The binder covers a strand-and-loop surface of an L,D-transpeptidase-like protein from Pseudomonadota, where a hydrophobic patch is bordered by lysines and polar loops. It is a 70-residue minibinder with three helices. All structures here are computed, so every effect on binding is a prediction rather than a measurement.

Target sequence: MAKRIVVSLKDQQLVAYEGTKKAFTFDCMTGDADHPTDKGVFYIIWKSKNHVSKAYGVKMHFALFFTTDGKAIHQYHAPGFHVTRSLKKNASDWFGSHGCVRLQEEDAKRIYKWAQVKTSVTVI

Starting binder: DDEFDKEMFEMIKSFFEMMKEEVKSGEMSIEEFAESFAENREDFKEDFEDDPELYEEIIKAMKELLKELQ

The predicted pose of the binder on its target:
């Protein structure tokens, strides 16, 4: 079964498919207007359980990288951070504005275990 | 398909160059890079079962990168 991920910028939602069957539907938070999450078709090229950027002071857990410049689907680990579609503000640090797709911890763990290198990521 | 796998390998190499620059600038530790390498090696083996030569090229590229960073 072909694995594919669809990220809806409008809905702030990530849906994982196996063929035509929905495996997961998660709320997510994408990039802001200054550093948007680009629309298009991408592929997971690298996976990392732990990635720390000292320059931005950000930990990315369960990261699924889908661009060569380091954009990823990941768990954003910050105290009190909570992903909601209706309450989202520019609460992200500098790194959060770089076009990543951020998930709650449990969702990030699930998609990370499920996804493989070459899994498609379509941003609409 | 062979062209898709070649494109994937080129993207992965480009990503490695970005990670190399992060390590050189101090933005990422060598230990974090080595952990990421170990985690992906098992996944790559399964992901590229049909193309063991591509898998070996990826592994060789990662090992050379680790040597360069030492």

Helix 1 lies across target Tyr43, Ile45, Trp46 and Thr68, while helix 2 meets target Trp46, Lys47 and Val117. Mutations are always in the binder, and each mutant is built on and compared with the baseline, the best design so far.

## Mutant 1

Phe15 to Ser comes with Asp47 to Glu. Phe15 rests on target Ile45, Trp46, Phe65 and Thr68, and Asp47 hydrogen-bonds to the backbone of target Val117. The predicted binding outlook is negative. Ser15 only grazes the patch, while Glu47 shifts to target Lys118. Lost aromatic packing is the likely cause, though neither mutation is tested alone.

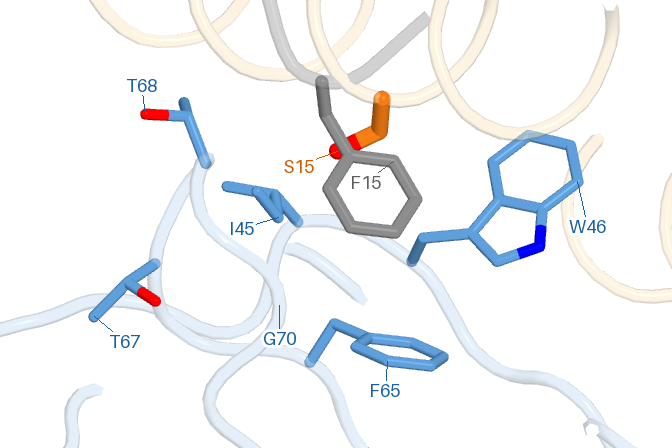
Phe15 to Ser, with the old side chain gray, the new one orange, and target residues including Ile45, Trp46 and Phe65 blue. Throughout, dashed lines are the polar contacts of just the one model drawn; the description keeps to bonds found in a majority of the models.

## Mutant 2

Asp5 to Trp replaces a salt bridge partner of target Lys118, and Phe15 to Leu replaces the ring on the hydrophobic patch. Together they are predicted to yield a looser binder. The complex cannot be placed reliably, so there are no contacts to show which mutation is responsible.

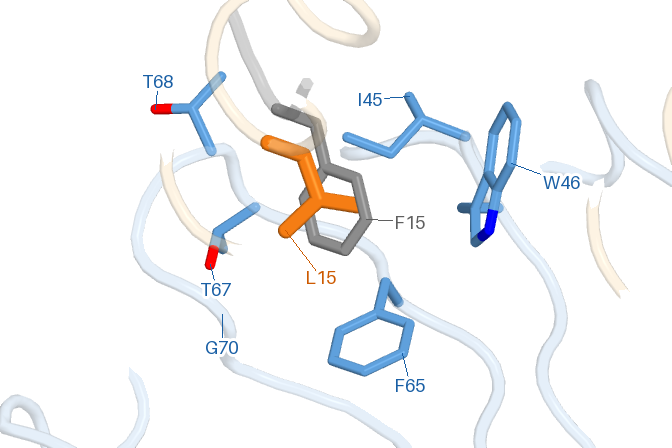
Phe15 to Leu beside target Ile45, Trp46, Phe65 and Thr68.

## Mutant 3

The modeled change is Phe37 to Met, at a helix 2 position that just brushes target Trp46, and it appears to leave binding unaffected. Met37 settles against Trp46, but binder Ile12 loses target Ile45, possibly an even trade.

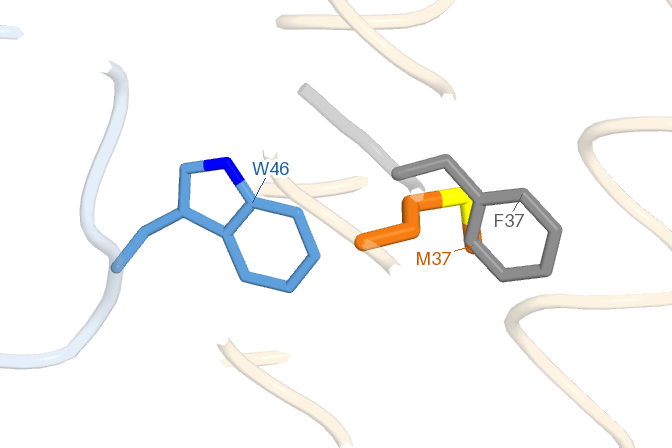
Phe37 to Met beside target Trp46.

## Mutant 4

Asp5 to Asn alters the partner of target Lys118, and Phe44 to Trp enlarges a ring lying against target Trp46 and Val117. The expectation is that binding stays unchanged. Asn5 hydrogen-bonds to the lysine and Trp44 keeps both neighbors, so each seems to fill the old role.

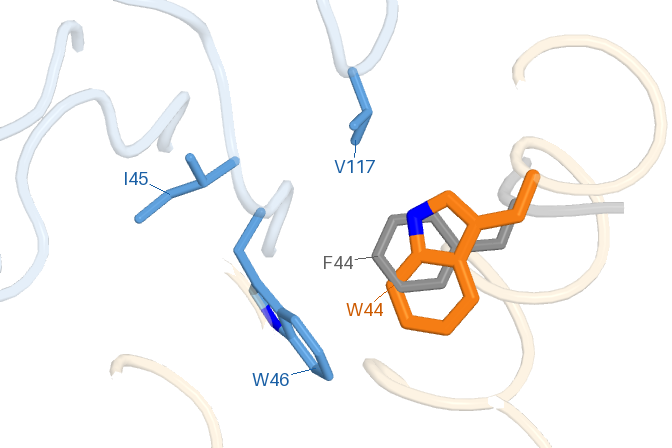
Phe44 to Trp with target Ile45, Trp46 and Val117.

## Mutant 5

Asp47 to Asn removes a charge that sits against target Val117. The computed binding outlook is neutral. Asn47 keeps the hydrogen bond to the Val117 backbone and adds a backbone hydrogen bond with target Lys118. Binder Asp43 takes over packing against Val117, while binder Phe16 loses target Trp46, so gains and losses may cancel.

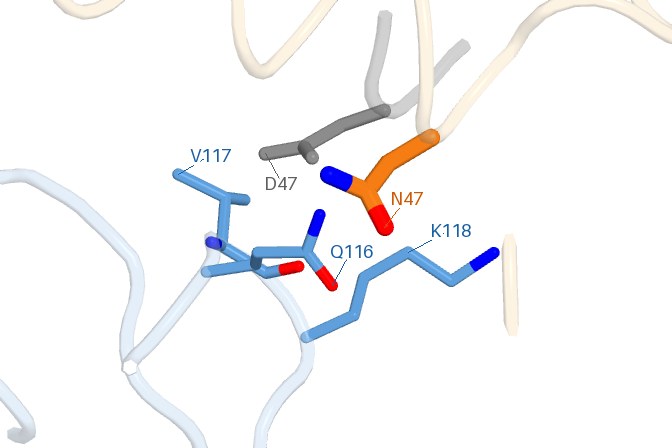
Asp47 to Asn with target Gln116, Val117 and Lys118.

## Mutant 6

Met11 to Arg, applied where helix 1 touches target Ile45 and Thr68, yields a binder predicted to match the baseline. Arg11 leans on target Tyr43 and Thr68, its long aliphatic stem probably standing in for methionine.

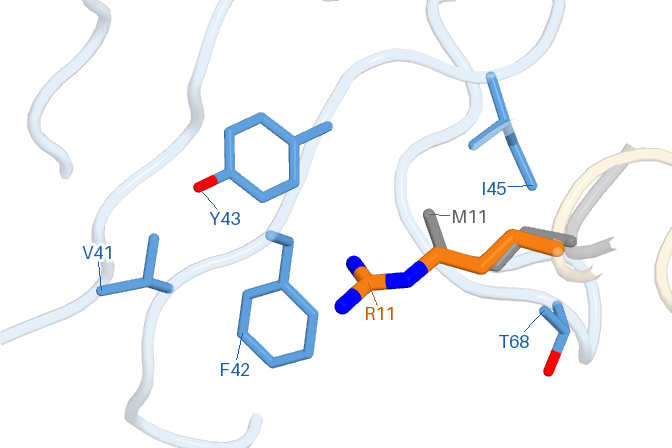
Met11 to Arg near target Tyr43, Ile45 and Thr68.

## Mutant 7

Glu39 to Lys and Asn40 to Ser change adjacent residues of helix 2. Glu39 touches target Lys49, while Asn40 lies against target Trp46 and Lys47 and bonds to the latter's backbone. As modeled, the pair appears to impair binding.

Ser40 keeps that bond but stops packing against Lys47, Lys39 hardly reaches the target, and binder Asp43 loses its salt bridge to Lys47. Binder Met19 and Ser36 also lose interactions with Trp46. Added positive charge near target lysines, the shorter serine, or both could be responsible.

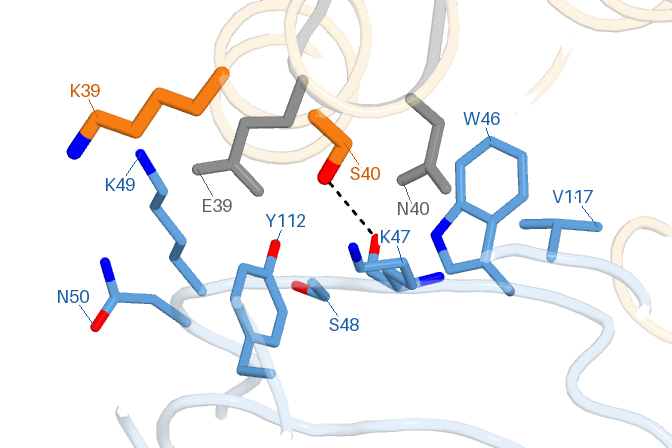
Glu39 to Lys and Asn40 to Ser near target Trp46, Lys47, Lys49 and Asn50.

## Mutant 8

Glu32 to Asp shortens a side chain that skims target Val52. The expected result is unchanged binding. Asp32 keeps the charge and the same glancing contact, so little seems to be at stake on this baseline.

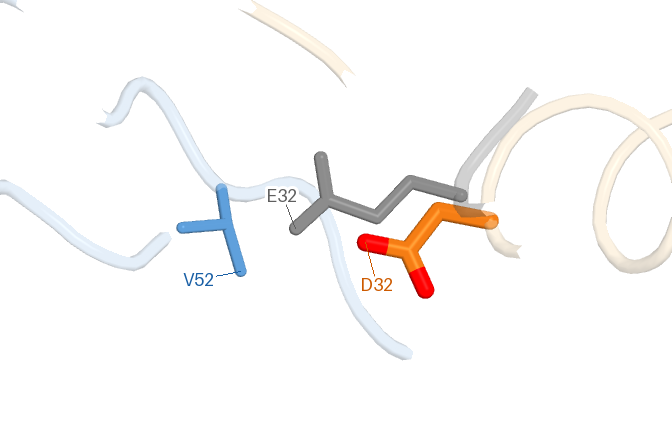
Glu32 to Asp beside target Val52.

## Mutant 9

Asp5 to Asn, now alone, removes the charge paired with target Lys118. The predicted outlook for binding is neutral. Asn5 hydrogen-bonds to the lysine, which also finds a new salt bridge with binder Asp50, plausibly compensating.

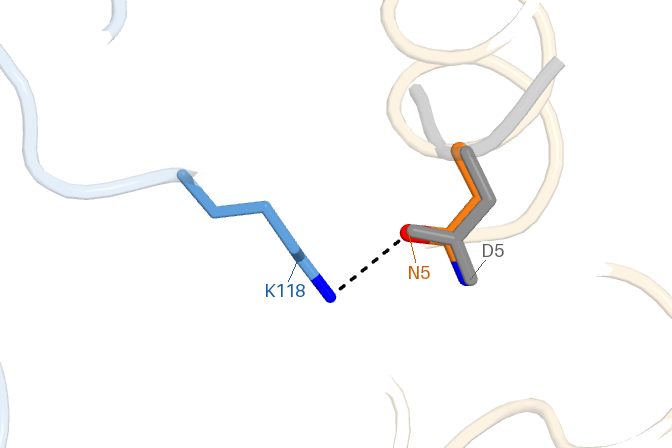
Asp5 to Asn beside target Lys118.

## Mutant 10

Asp47 to Ala trims the side chain that touches target Val117 and bonds to its backbone. It yields a binder predicted to be tighter, which becomes the baseline.

Ala47 nestles against target Val117 and Lys118, making a backbone hydrogen bond with the latter. Binder Asp43 reaches Val117 and binder Glu46 bonds to target Gln116, though binder Phe48 leaves Lys118. The Glu47 and Asn47 mutants also make the backbone bond, so it is unlikely to explain the gain alone. A small, nonpolar methyl group probably fits this loop more closely and costs less to bury.

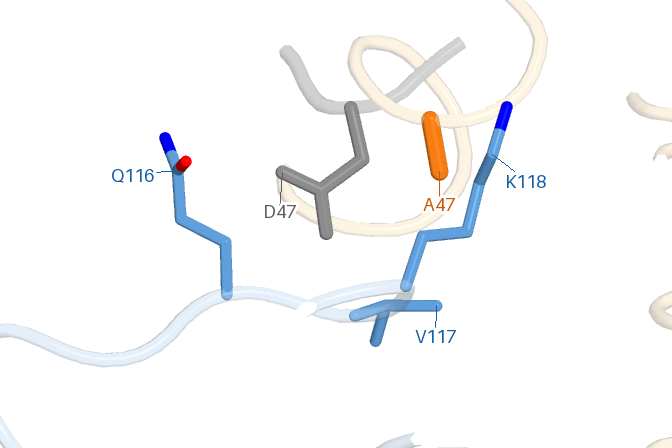
Asp47 to Ala with target Gln116, Val117 and Lys118.

## Mutant 11

Modeled here is Met19 to Arg, at a position resting on target Trp46, and binding appears unaffected. Arg19 only grazes target His51, binder Glu22 and Met28 lose that histidine, and binder Met18 loses target Gly70. The contacts do not explain why these losses are tolerated.

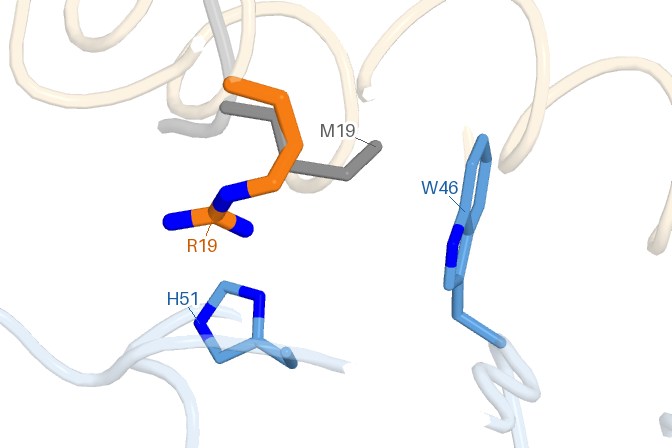
Met19 to Arg with target Trp46 and His51.

## Mutant 12

Phe4 to Tyr adds a hydroxyl to the ring lying against target Tyr43 and Lys118. The expectation is that it weakens binding. Tyr4 keeps both contacts and bonds to the Lys118 backbone, while binder Glu27 loses touch with target Lys54. The cause is unclear, but the new bond may not repay the cost of stripping water from the hydroxyl.

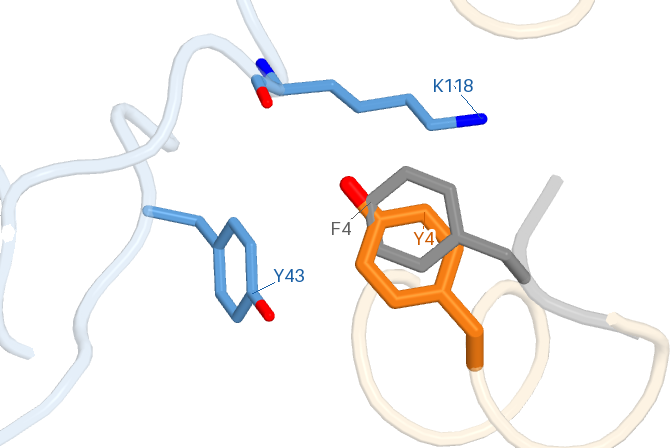
Phe4 to Tyr with target Tyr43 and Lys118.

## Mutant 13

Met18 to Phe is combined with Glu22 to Gln in helix 1. Met18 touches target Asp69 and Gly70, and Glu22 hydrogen-bonds to target His51. The predicted binding outlook is positive, and both mutations join Ala47 in the baseline.

Phe18 spans target Thr68, Asp69 and Gly70, while Gln22 has no lasting partner on the target. Binder Glu27 gains hydrogen bonds to target Ser53 and the Lys54 backbone, and binder Glu32 bonds to target Ser48. Binder Met28 and Glu39 release target His51 and Lys49, respectively. The flat ring may cover its loop better, or freeing His51 may let the binder resettle, so neither mutation can take sole credit.

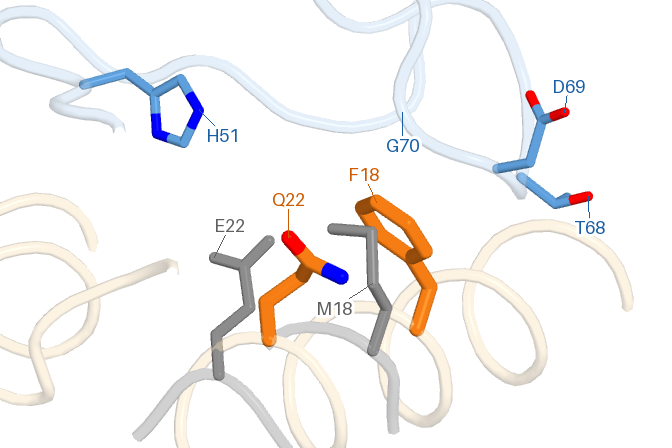
Met18 to Phe and Glu22 to Gln with target His51, Thr68, Asp69 and Gly70.

## Mutant 14

Tyr55 to Phe, applied to a helix 3 position without persistent target contact, yields predicted binding equivalent to the baseline. Phe55 also stays out of the interface, which probably explains the tolerance, although binder Glu35 loses its hydrogen bond to target Asn50.

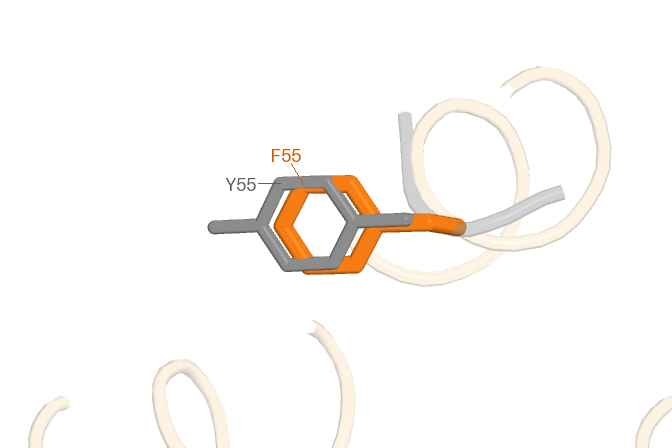
Tyr55 to Phe, with no target residue near enough to draw.

## Mutant 15

Met19 to Arg is paired with Lys60 to Ala. Met19 rests on target Trp46, whereas Lys60 in helix 3 has no regular target partner. In the model, the combination appears to impair binding.

Arg19 moves onto target Phe65, binder Phe18 loses target Thr68, and the hydrogen bonds to target Lys54 and Ser48 disappear. Since Arg19 alone is neutral on the earlier baseline, it may conflict with the newer arrangement, or the loss of Lys60 may act indirectly.

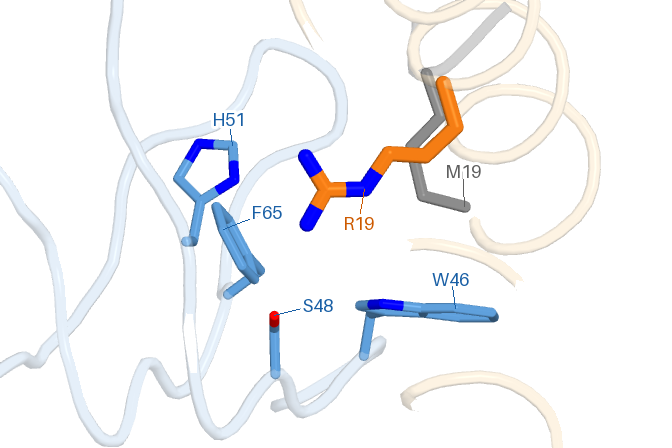
Met19 to Arg with target Trp46, Ser48, His51 and Phe65.

## Mutant 16

Met11 to Leu puts a branched side chain where methionine touches target Thr68. Binding is expected to stay unchanged. Leu11 keeps that contact, suggesting, as Arg11 does, that various aliphatic groups can serve here.

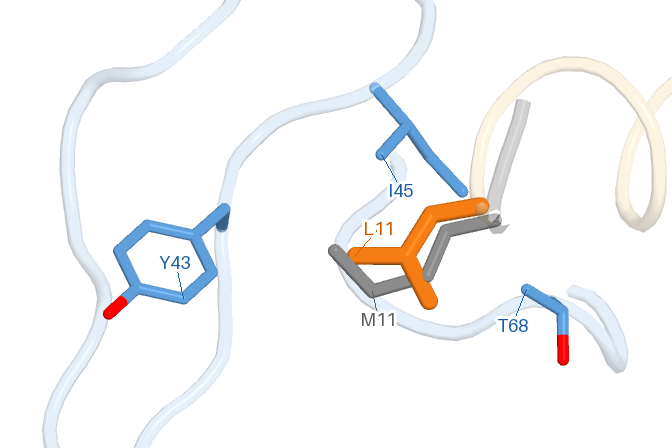
Met11 to Leu near target Tyr43, Ile45 and Thr68.

## The resulting binder

The best design is mutant 13, carrying Met18 to Phe, Glu22 to Gln and Asp47 to Ala. It is predicted to be a far better binder than the starting design, and its interface is modeled with confidence.

Final sequence: DDEFDKEMFEMIKSFFEFMKEQVKSGEMSIEEFAESFAENREDFKEAFEDDPELYEEIIKAMKELLKELQ

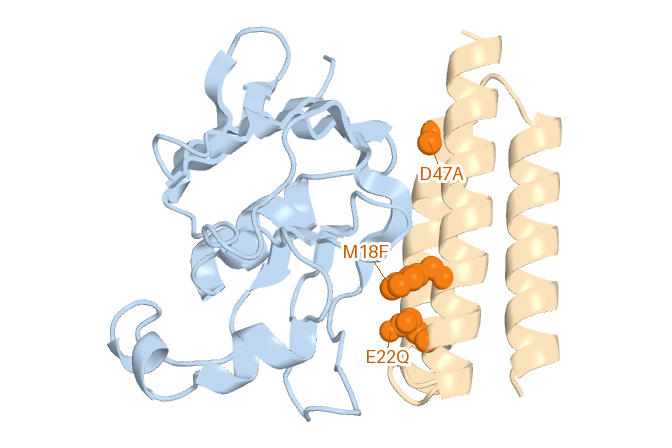
The whole final complex, with the target pale blue, the binder pale orange, and side chains that differ from the start as orange spheres.

## What this target wants

The predictions favor hydrophobic cover for target Ile45, Trp46 and Phe65, built around binder Phe15, with Phe16, Met19 and an aromatic residue at 44 also surrounding the tryptophan. At the edges they favor binder Phe4 against target Tyr43, a small nonpolar residue at binder position 47 against target Val117 and Lys118, and binder Phe18 over the target's Thr68 loop, tested only alongside Gln22. Binder Glu39, Asn40 and Asp43 give target Lys47 acidic and hydrogen-bonding partners.

Binder positions 5, 11, 37 and 55 tolerate some substitution without predicted gain. The predictions argue against a hydroxyl on Phe4 and, less firmly because the mutations come in pairs, against shrinking Phe15, combining Lys39 with Ser40, or combining Arg19 with Ala60.